The target is a DUF2591 domain-containing protein from Pseudomonadota.

Target sequence: MDDVLWKSFFDTCARVLGMGSRNAWQSSSWCSWTTFDRLQCDAGYWTCGFPDSSELRASYIADGGTWGQPFEYHQLAHVIVPAHFYWDRVSPDGFQSGKKSQPIAELSRALHDVGVPHRLTEAVLEIKLY

Starting minibinder: MSRDAELRELLLRAAEAGEYSDEVRRKLSEVYPPEGLELLINRVDRARREIQAGSDPGSREHRRDRLEQAVLVQFYFFRDYRGYQ

The two are predicted to dock like this:
């Protein structure tokens, strides 16, 4: 995965899945990701909606956007796109929750058309480099 | 139901109980090397404890949904994980 392929991945995700947000109840898209550095540190991950295409640069995702900090594409070790994601919200009217679906089969076809390597299962679409 | 879905459900049920029997570990070892399996179990159990410790006003069903999502992510993260230095 080079920078061109990574940018194509994120452009395609933004196009197919829609606008991401840090709050699942407000978000049209959802993913989890990690970097090679974080794998070596605590093997943790971040979870958020996908950045908008306006946040994508040639070699990195810009700071101040949906992910809240910059990420250079070469840092990315794994991105998981679930077929379903859970959301909740607390409001003056009480607690609400639900599920949203992501068209990961449609995403896979779009990624195939632009030459982005990935794996698709019944539950997730993923790019995994380890 | 696929084998992955069966194993994810097995792990989710173990996590809900907070108990990871030898049988659960044996079945998961079909797809996880020993190092990855213990990291998987530790992370799933940490997620369970964090969800249960929260002052979340949600129902039991909501907490199960959050745990299910954490299990899904961890399930795929630790496949082929070898502990990089």
């Amino acid at each position: 995965m080079d920078d061109v392929l990574w940018k194509s991945f994120f452009d395609t995700c933004a196009r197919v899945l829609g606008m991401g947000s840090r709050n699942a109840w407000q978000s049209s898209s959802w993913c989890s990701w990690t970097t090679f550095d974080r794998l070596q540190c605590d093997a943790g991950y971040w979870t958020c909606g996908f950045p908008d295409s306006s946040e994508l640069r040639a070699s990195y995702i810009a700071d101040g956007g949906t992910w809240g900090q910059p990420f250079e594409y070469h840092q990315l070790a794994h991105v998981i796109v679930p077929a379903h994601f859970y959301w909740d919200r607390v409001s003056p009217d009480g607690f609400q929750s639900g599920k949203k679906s992501q068209p990961i089969a449609e995403l896979s076809r779009a990624l195939h058309d632009v030459g982005v390597p990935h794996r698709l299962t019944e539950a997730v679409l993923e790019i995994k480099l380890y | 139901m696929s084998r992955d879905a069966e194993l994810r459900e097995l792990l989710l049920r173990a996590a809900e109980a907070g108990e990871y029997s030898d049988e659960v570990r044996r079945k998961l070892s079909e797809v996880y090397p020993p190092e990855g399996l213990e990291l998987l179990i530790n992370r799933v159990d940490r997620a369970r404890r964090e969800i249960q410790a929260g002052s979340d006003p949600g129902s039991r069903e909501h907490r199960r949904d959050r745990l299910e999502q954490a299990v899904l992510v961890q399930f795929y993260f630790f496949r082929d994980y070898r502990g990089y230095q």

All structures and binding outcomes described here are computed predictions, not measurements.

## Variant 1

Val73Leu/Phe77Arg/Gly83Leu lowers predicted binding relative to the starting design, which remains the current lead. In binder helix 5, Arg77 gains a salt bridge to target Asp42, but positions 73 and 77 lose their packing against target Ser32 and Thr34. Leu83 reaches target Tyr130, while binder Arg43 trades its contacts around target Ala43 for a salt bridge to Asp42. The lost packing may outweigh these gains.

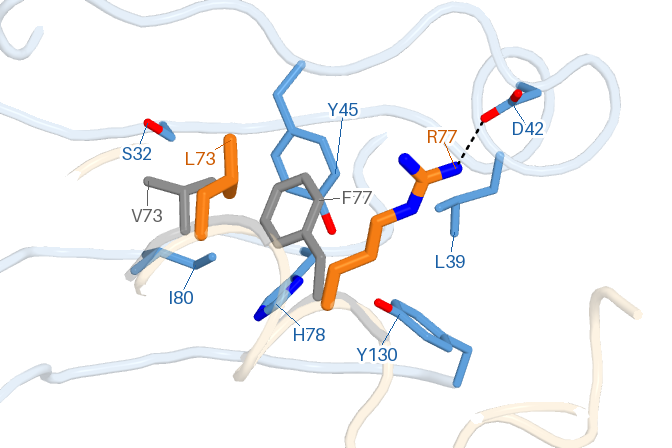
Phe77Arg and Val73Leu near target Ser32, Asp42 and Tyr45, with old side chains in gray, new ones in orange and target residues in blue. Throughout, dashed lines are the polar contacts of just the one model drawn; only those that persist from model to model count as bonds in the text.

## Variant 2

Arg43Lys/Gln69Ile/Gln74Ile is predicted to be highly unfavorable for binding, and no reliable complex emerges. Binder Arg43 and Gln69 hydrogen-bond to the target backbone in the lead, and Gln74 to target Tyr45. Isoleucine lacks glutamine's polar group, although the mutations' effects cannot be separated.

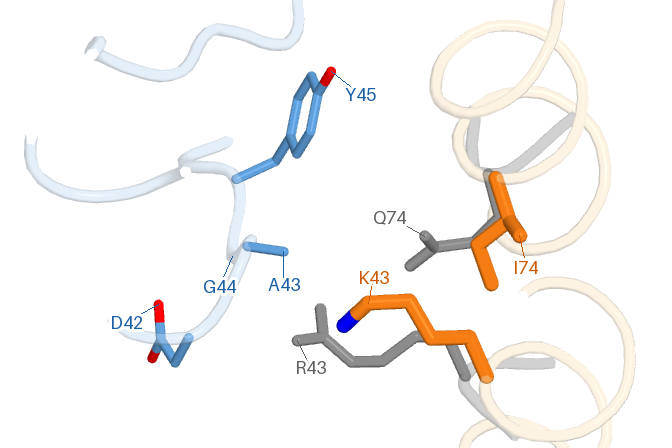
Arg43Lys and Gln74Ile beside target Asp42, Ala43 and Tyr45.

## Variant 3

Tyr32Leu/Gly83Leu greatly weakens modelled binding. Neither loop position steadily contacts the target before or after, yet binder Gln69 and Gln74 lose their hydrogen bonds. Direct contacts do not explain this; the binder's own conformation may be affected.

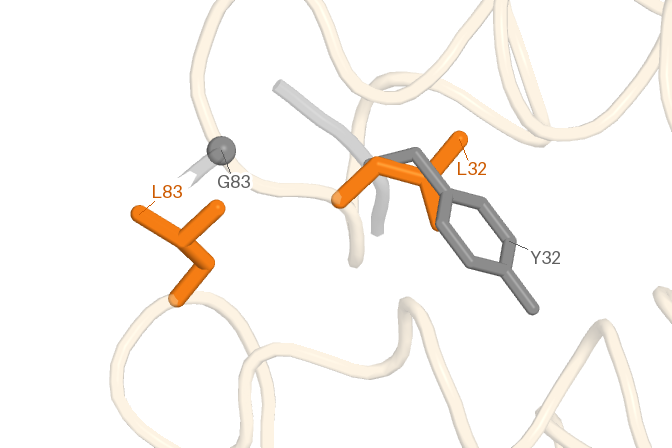
Tyr32Leu and Gly83Leu, with no target residue close enough to draw.

## Variant 4

With Ser2Pro/Gln69Glu, the target is expected to be bound far less well. Proline removes the hydroxyl at the binder's N-terminus, and the hydrogen bond to target Glu122 disappears. Glu69 still bonds to the backbone of target Tyr86 but stops packing against that residue and Phe85.

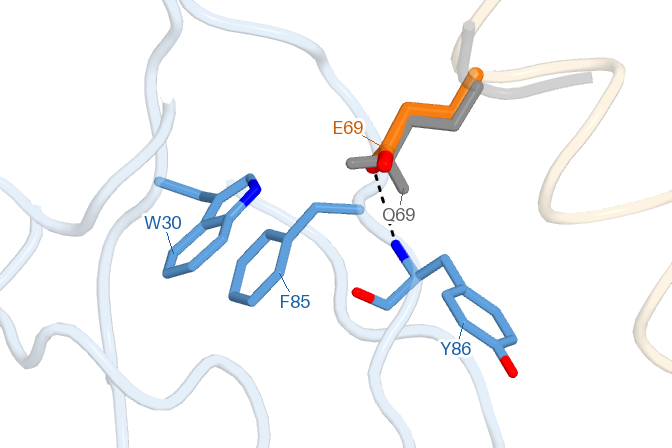
Gln69Glu near target Trp30, Phe85 and Tyr86.

## Variant 5

Ser2Trp/Val73Pro/Phe77Val is predicted to make a much less potent binder, whose position on the target is uncertain. Proline probably distorts helix 5 where it meets target Tyr45, valine offers less packing surface than phenylalanine, and the serine that bonds to target Glu122 is gone.

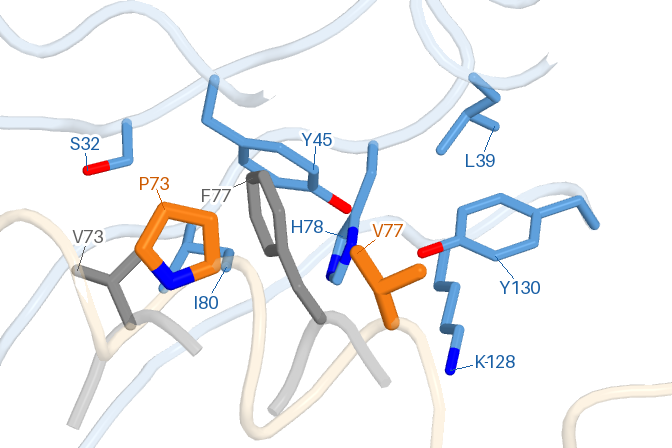
Phe77Val and Val73Pro near target Ser32, Tyr45 and Tyr130.

## Variant 6

The computed outcome of Ala5Lys/Phe77Trp is a large loss of target engagement. Position 5 only grazes target Glu122 with either residue. Trp77 exchanges target Thr34 for Leu39 and Gly44, while binder Arg43 and Val73 lose contacts, suggesting that the larger ring displaces its neighbours.

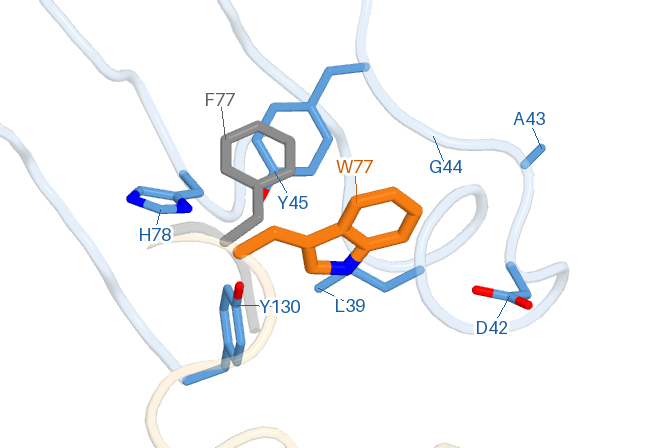
Phe77Trp among target Leu39, Gly44 and Tyr45.

## Variant 7

Asp4Glu/His62Asn increases predicted binding and becomes the current lead. In helix 1, Asp4 has no steady partner, whereas Glu4, one methylene longer, forms a salt bridge with target Arg119. In the loop before helix 5, Asn62 preserves histidine's packing against target Phe95 and adds Tyr86. Either gain could be responsible.

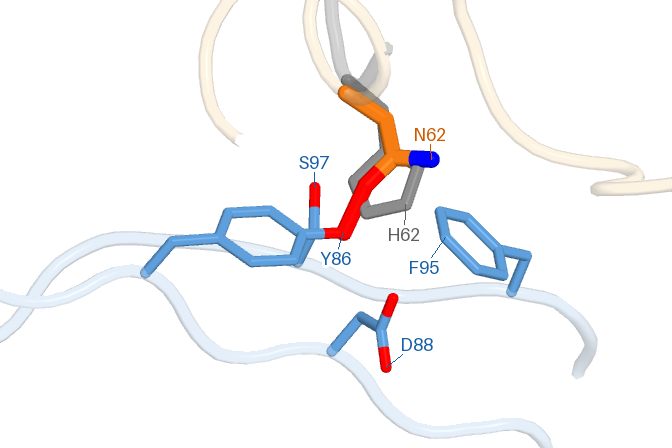
His62Asn beside target Tyr86, Phe95 and Ser97.

## Variant 8

Gln69Ile/Tyr76Arg/Tyr81Phe is strongly unfavorable in the prediction, which finds no dependable binding mode. In the lead, binder Gln69, Tyr76 and Tyr81 hydrogen-bond to target Tyr86, Thr121 and Leu39, respectively. The mutations remove the polar groups likely to make these bonds and put a charge beside nonpolar target Val124.

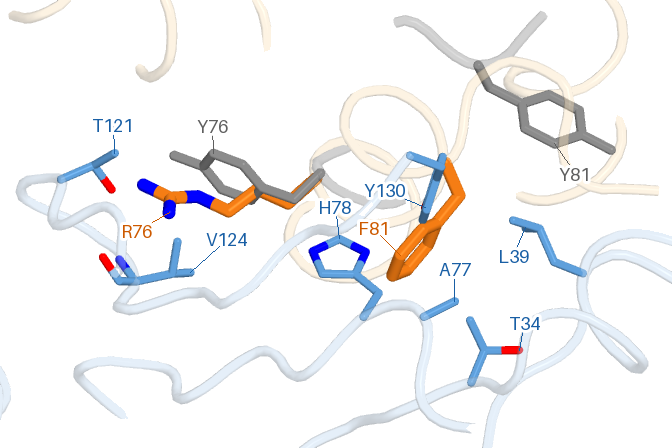
Tyr76Arg and Tyr81Phe, laid onto the earlier design's pose, near target Leu39, Thr121, Val124 and Tyr130.

## Variant 9

Gln74Ile/Tyr76Gln sharply weakens predicted binding, again leaving the complex poorly defined. Binder Gln74 has only marginal contact with target Tyr45 in this lead, so the likelier cause is the loss of the Tyr76 ring from target Val124.

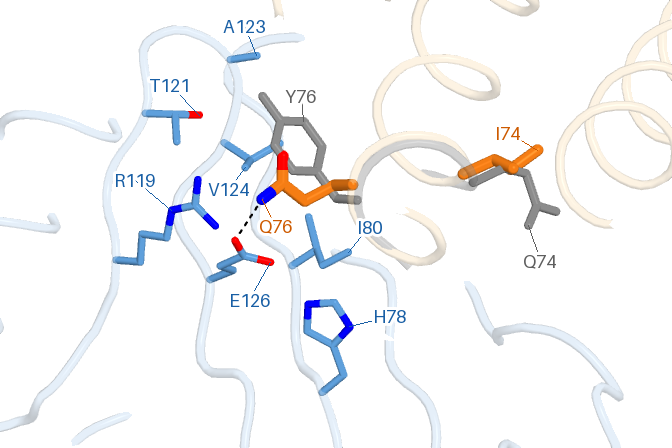
Tyr76Gln and Gln74Ile, with target Thr121, Val124 and Glu126.

## Variant 10

With Phe77Arg/Tyr81Gly/Arg82Ala, the target is expected to be bound better, and this variant becomes the current lead. Arg77 packs against target Leu39 and Tyr45 and forms a salt bridge with Asp42, as do binder Arg43 and Arg46. Gly81 gives up tyrosine's contacts with target Leu39 and Tyr130, and position 82 stays out of contact.

Phe77Arg also appears in the unsuccessful variant 1, so context seems to matter. Removing the Tyr81 ring may let arginine lie against target Leu39, though no variant isolates this.

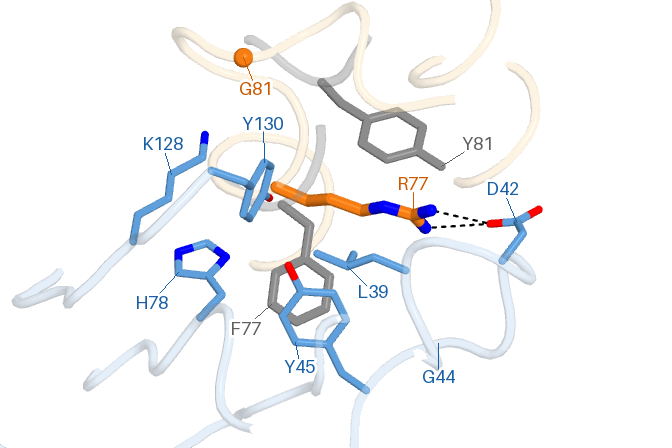
Phe77Arg and Tyr81Gly near target Leu39, Asp42, Tyr45 and Tyr130.

## Variant 11

Gly58Glu/Arg77Gln leaves the binder far less potent in the model. Gln77 retains arginine's packing and backbone bonds but loses the salt bridge to target Asp42, which suggests that the charge matters. However, Glu58 in helix 4 also packs against target Phe95, binder Glu61 loses that contact, and binder Ser2 releases target Glu122.

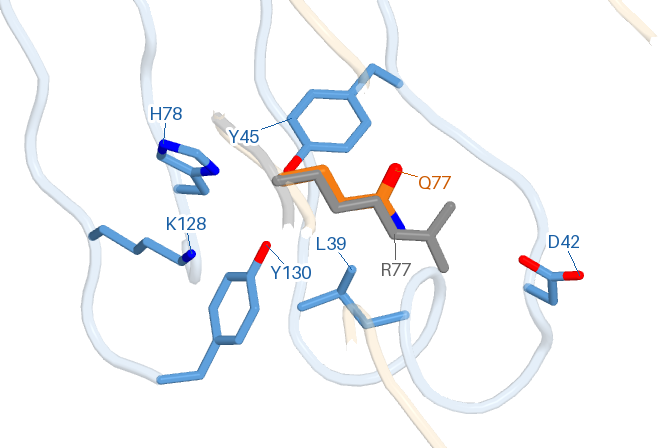
Arg77Gln near target Leu39, Asp42 and Tyr45.

## Variant 12

Ala5Gly/Pro57Leu/Gln85Ile brings essentially no change in predicted engagement and is not retained. Leu57 covers target Val90 and Phe95 as proline does, consistent with a general nonpolar contact. Binder positions 5 and 85 have little contact to lose, and a few losses elsewhere appear tolerated.

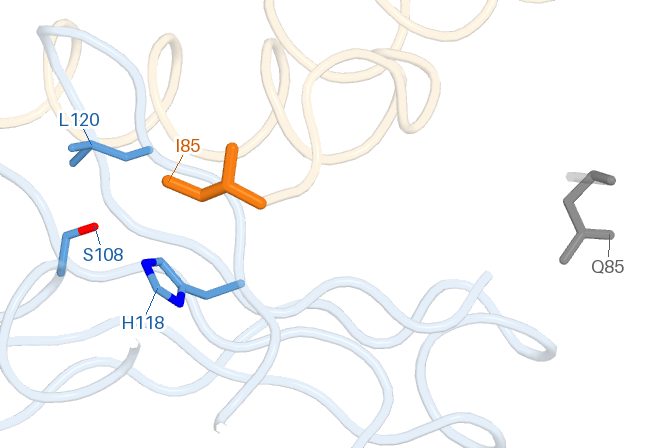
Gln85Ile, with the old binder laid onto the new pose, near target Ser108, His118 and Leu120.

## Variant 13

Leu72Glu/Arg79Asn/Tyr84Val decreases computed binding. Asn79 removes a like-charge approach to target Arg119, but binder Asp80 loses its salt bridge to that residue. Val84 lacks tyrosine's packing against target Leu39 and Tyr130, and Glu72 places a carboxylate against target Val124, both plausible costs.

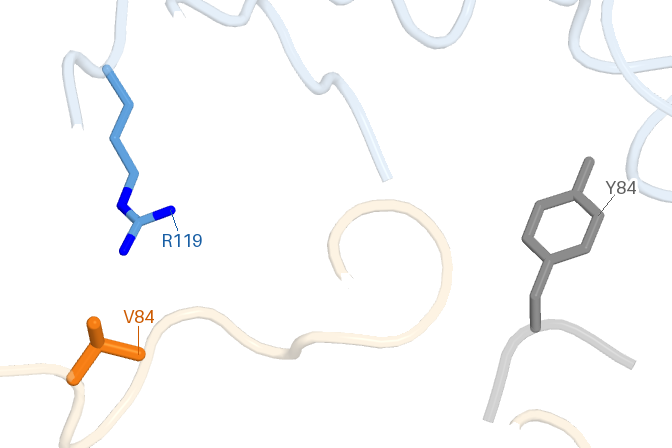
Tyr84Val, with the old binder laid onto the new pose, beside target Arg119.

## Variant 14

The predicted effect of Glu4Leu/Ala5Val is very unfavorable. Val5 gains packing against target Glu122, but Leu4 cannot form the salt bridge to target Arg119. Binder Asn62 and Tyr76 also lose contacts, so the bridge may help seat the whole binder.

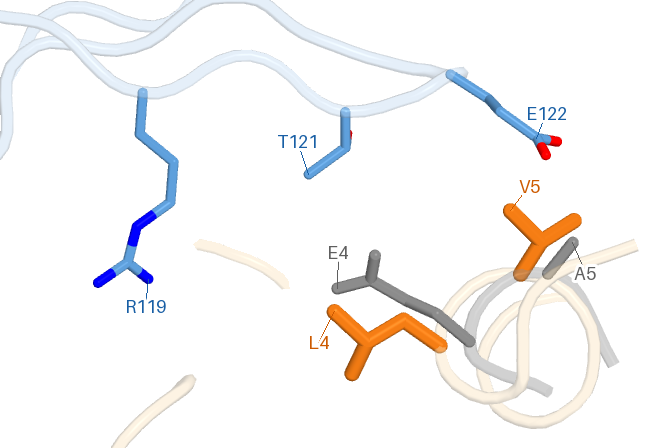
Ala5Val and Glu4Leu near target Arg119, Thr121 and Glu122.

## Variant 15

Arg43Gln/Tyr76Met/Tyr84Phe weakens modelled binding. In helix 3, Gln43 reduces the salt bridge with target Asp42 to a hydrogen bond. Met76 keeps target Val124 but loses Thr121, and Phe84 disengages from target Leu39 and Tyr130. Both tyrosine hydroxyls may therefore be useful.

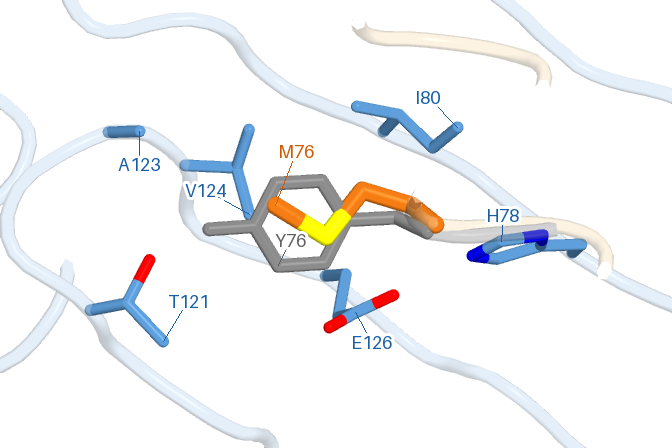
Tyr76Met near target Thr121 and Val124.

## Variant 16

After Pro57Ile/Gly81Phe, the target is expected to be bound about as well as before, and the lead stands. Ile57 keeps target Phe95 but not Val90. Phe81 only brushes target Tyr130, so glycine is apparently not essential, provided its replacement stays clear of target Leu39.

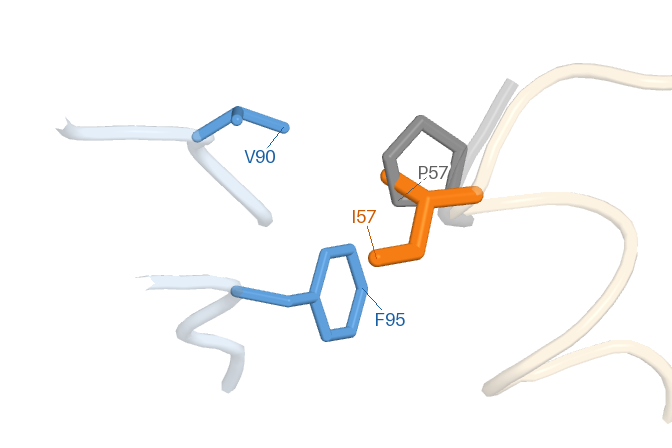
Pro57Ile beside target Val90 and Phe95.

## Variant 17

Glu4Leu/Gly58Ala/Asn62Gly is predicted to render the binder far less potent, with no well-defined complex. It removes the salt bridge to target Arg119 and the side chain that, in this lead, bonds to target Tyr86 and Ser97. Ala58 may also crowd target Phe95, which glycine only skims.

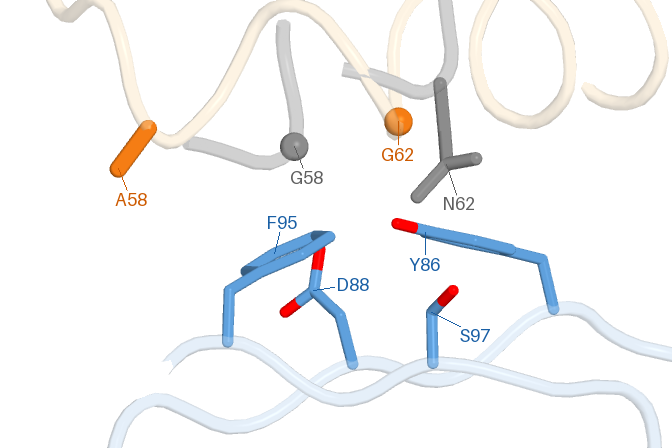
Asn62Gly and Gly58Ala, laid onto the earlier design's pose, near target Tyr86, Phe95 and Ser97.

## Variant 18

For Arg46His/Arg66Tyr/Arg77Lys, computed engagement is about unchanged, so the lead is kept. Lys77 maintains the salt bridge to target Asp42, while His46 loses its own, suggesting that position 46 is dispensable. Tyr66 still packs against target Tyr86 and replaces the salt bridge to Asp88 with a hydrogen bond.

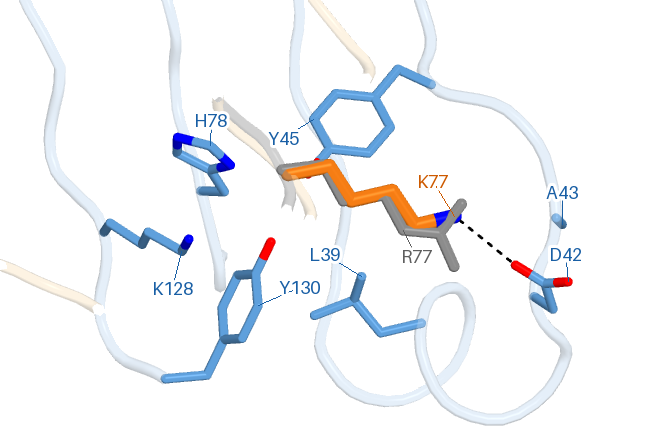
Arg77Lys near target Asp42, Tyr45 and Tyr130.

## Variant 19

Ser2Lys/Glu4Arg causes a large decrease in predicted binding and yields no trustworthy placement. The serine that bonds to target Glu122 is lost, and charge reversal at position 4 probably turns attraction to target Arg119 into repulsion.

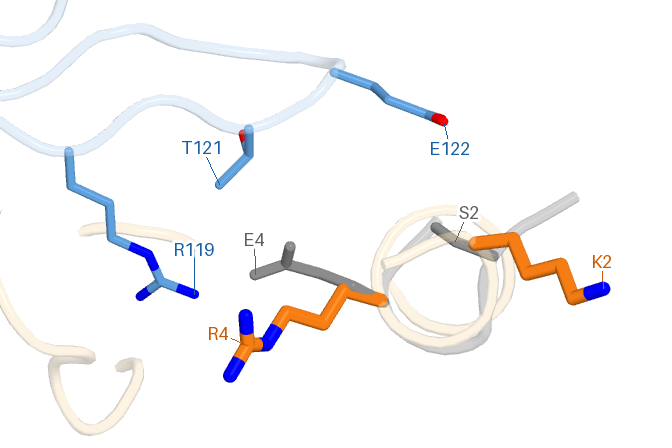
Glu4Arg and Ser2Lys near target Arg119, Thr121 and Glu122.

## Final design and target preferences

The best design is variant 10, which carries Asp4Glu/His62Asn/Phe77Arg/Tyr81Gly/Arg82Ala. It has a confidently modelled interface and is predicted to bind better than the starting design.

Final sequence: MSREAELRELLLRAAEAGEYSDEVRRKLSEVYPPEGLELLINRVDRARREIQAGSDPGSRENRRDRLEQAVLVQFYRFRDGAGYQ

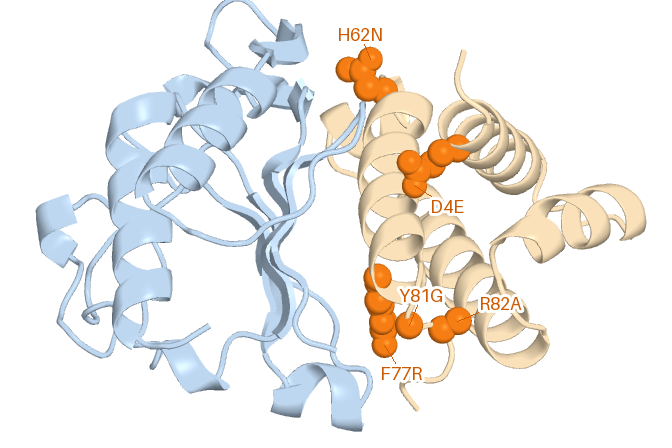
The final complex, with the target in pale blue, the binder in pale orange and side chains that differ from the start as orange spheres.

Because every variant combines mutations, preferences at single positions are inferences. The predictions favor complementary charges: glutamate at binder position 4 facing target Arg119, and Arg43 with arginine or lysine at 77 facing target Asp42. Helix 5 carries much of the interface, with nonpolar Leu72 and Val73 against target Val124 and Tyr45, and Tyr76 providing both a ring for target Val124 and a hydroxyl for Thr121.

Around this core, the models favor Ser2 for target Glu122, Asn62 for target Tyr86 and Ser97, Tyr84 against target Leu39 and Tyr130, and a nonpolar residue at 57 against target Phe95. Binder positions 46, 66 and 85 appear more tolerant. The predictions argue against a nonpolar or positive residue at 4, loss of the charge at 43 or 77, replacement of Tyr76, proline within helix 5, and substitutions at Gly58 or Gly83.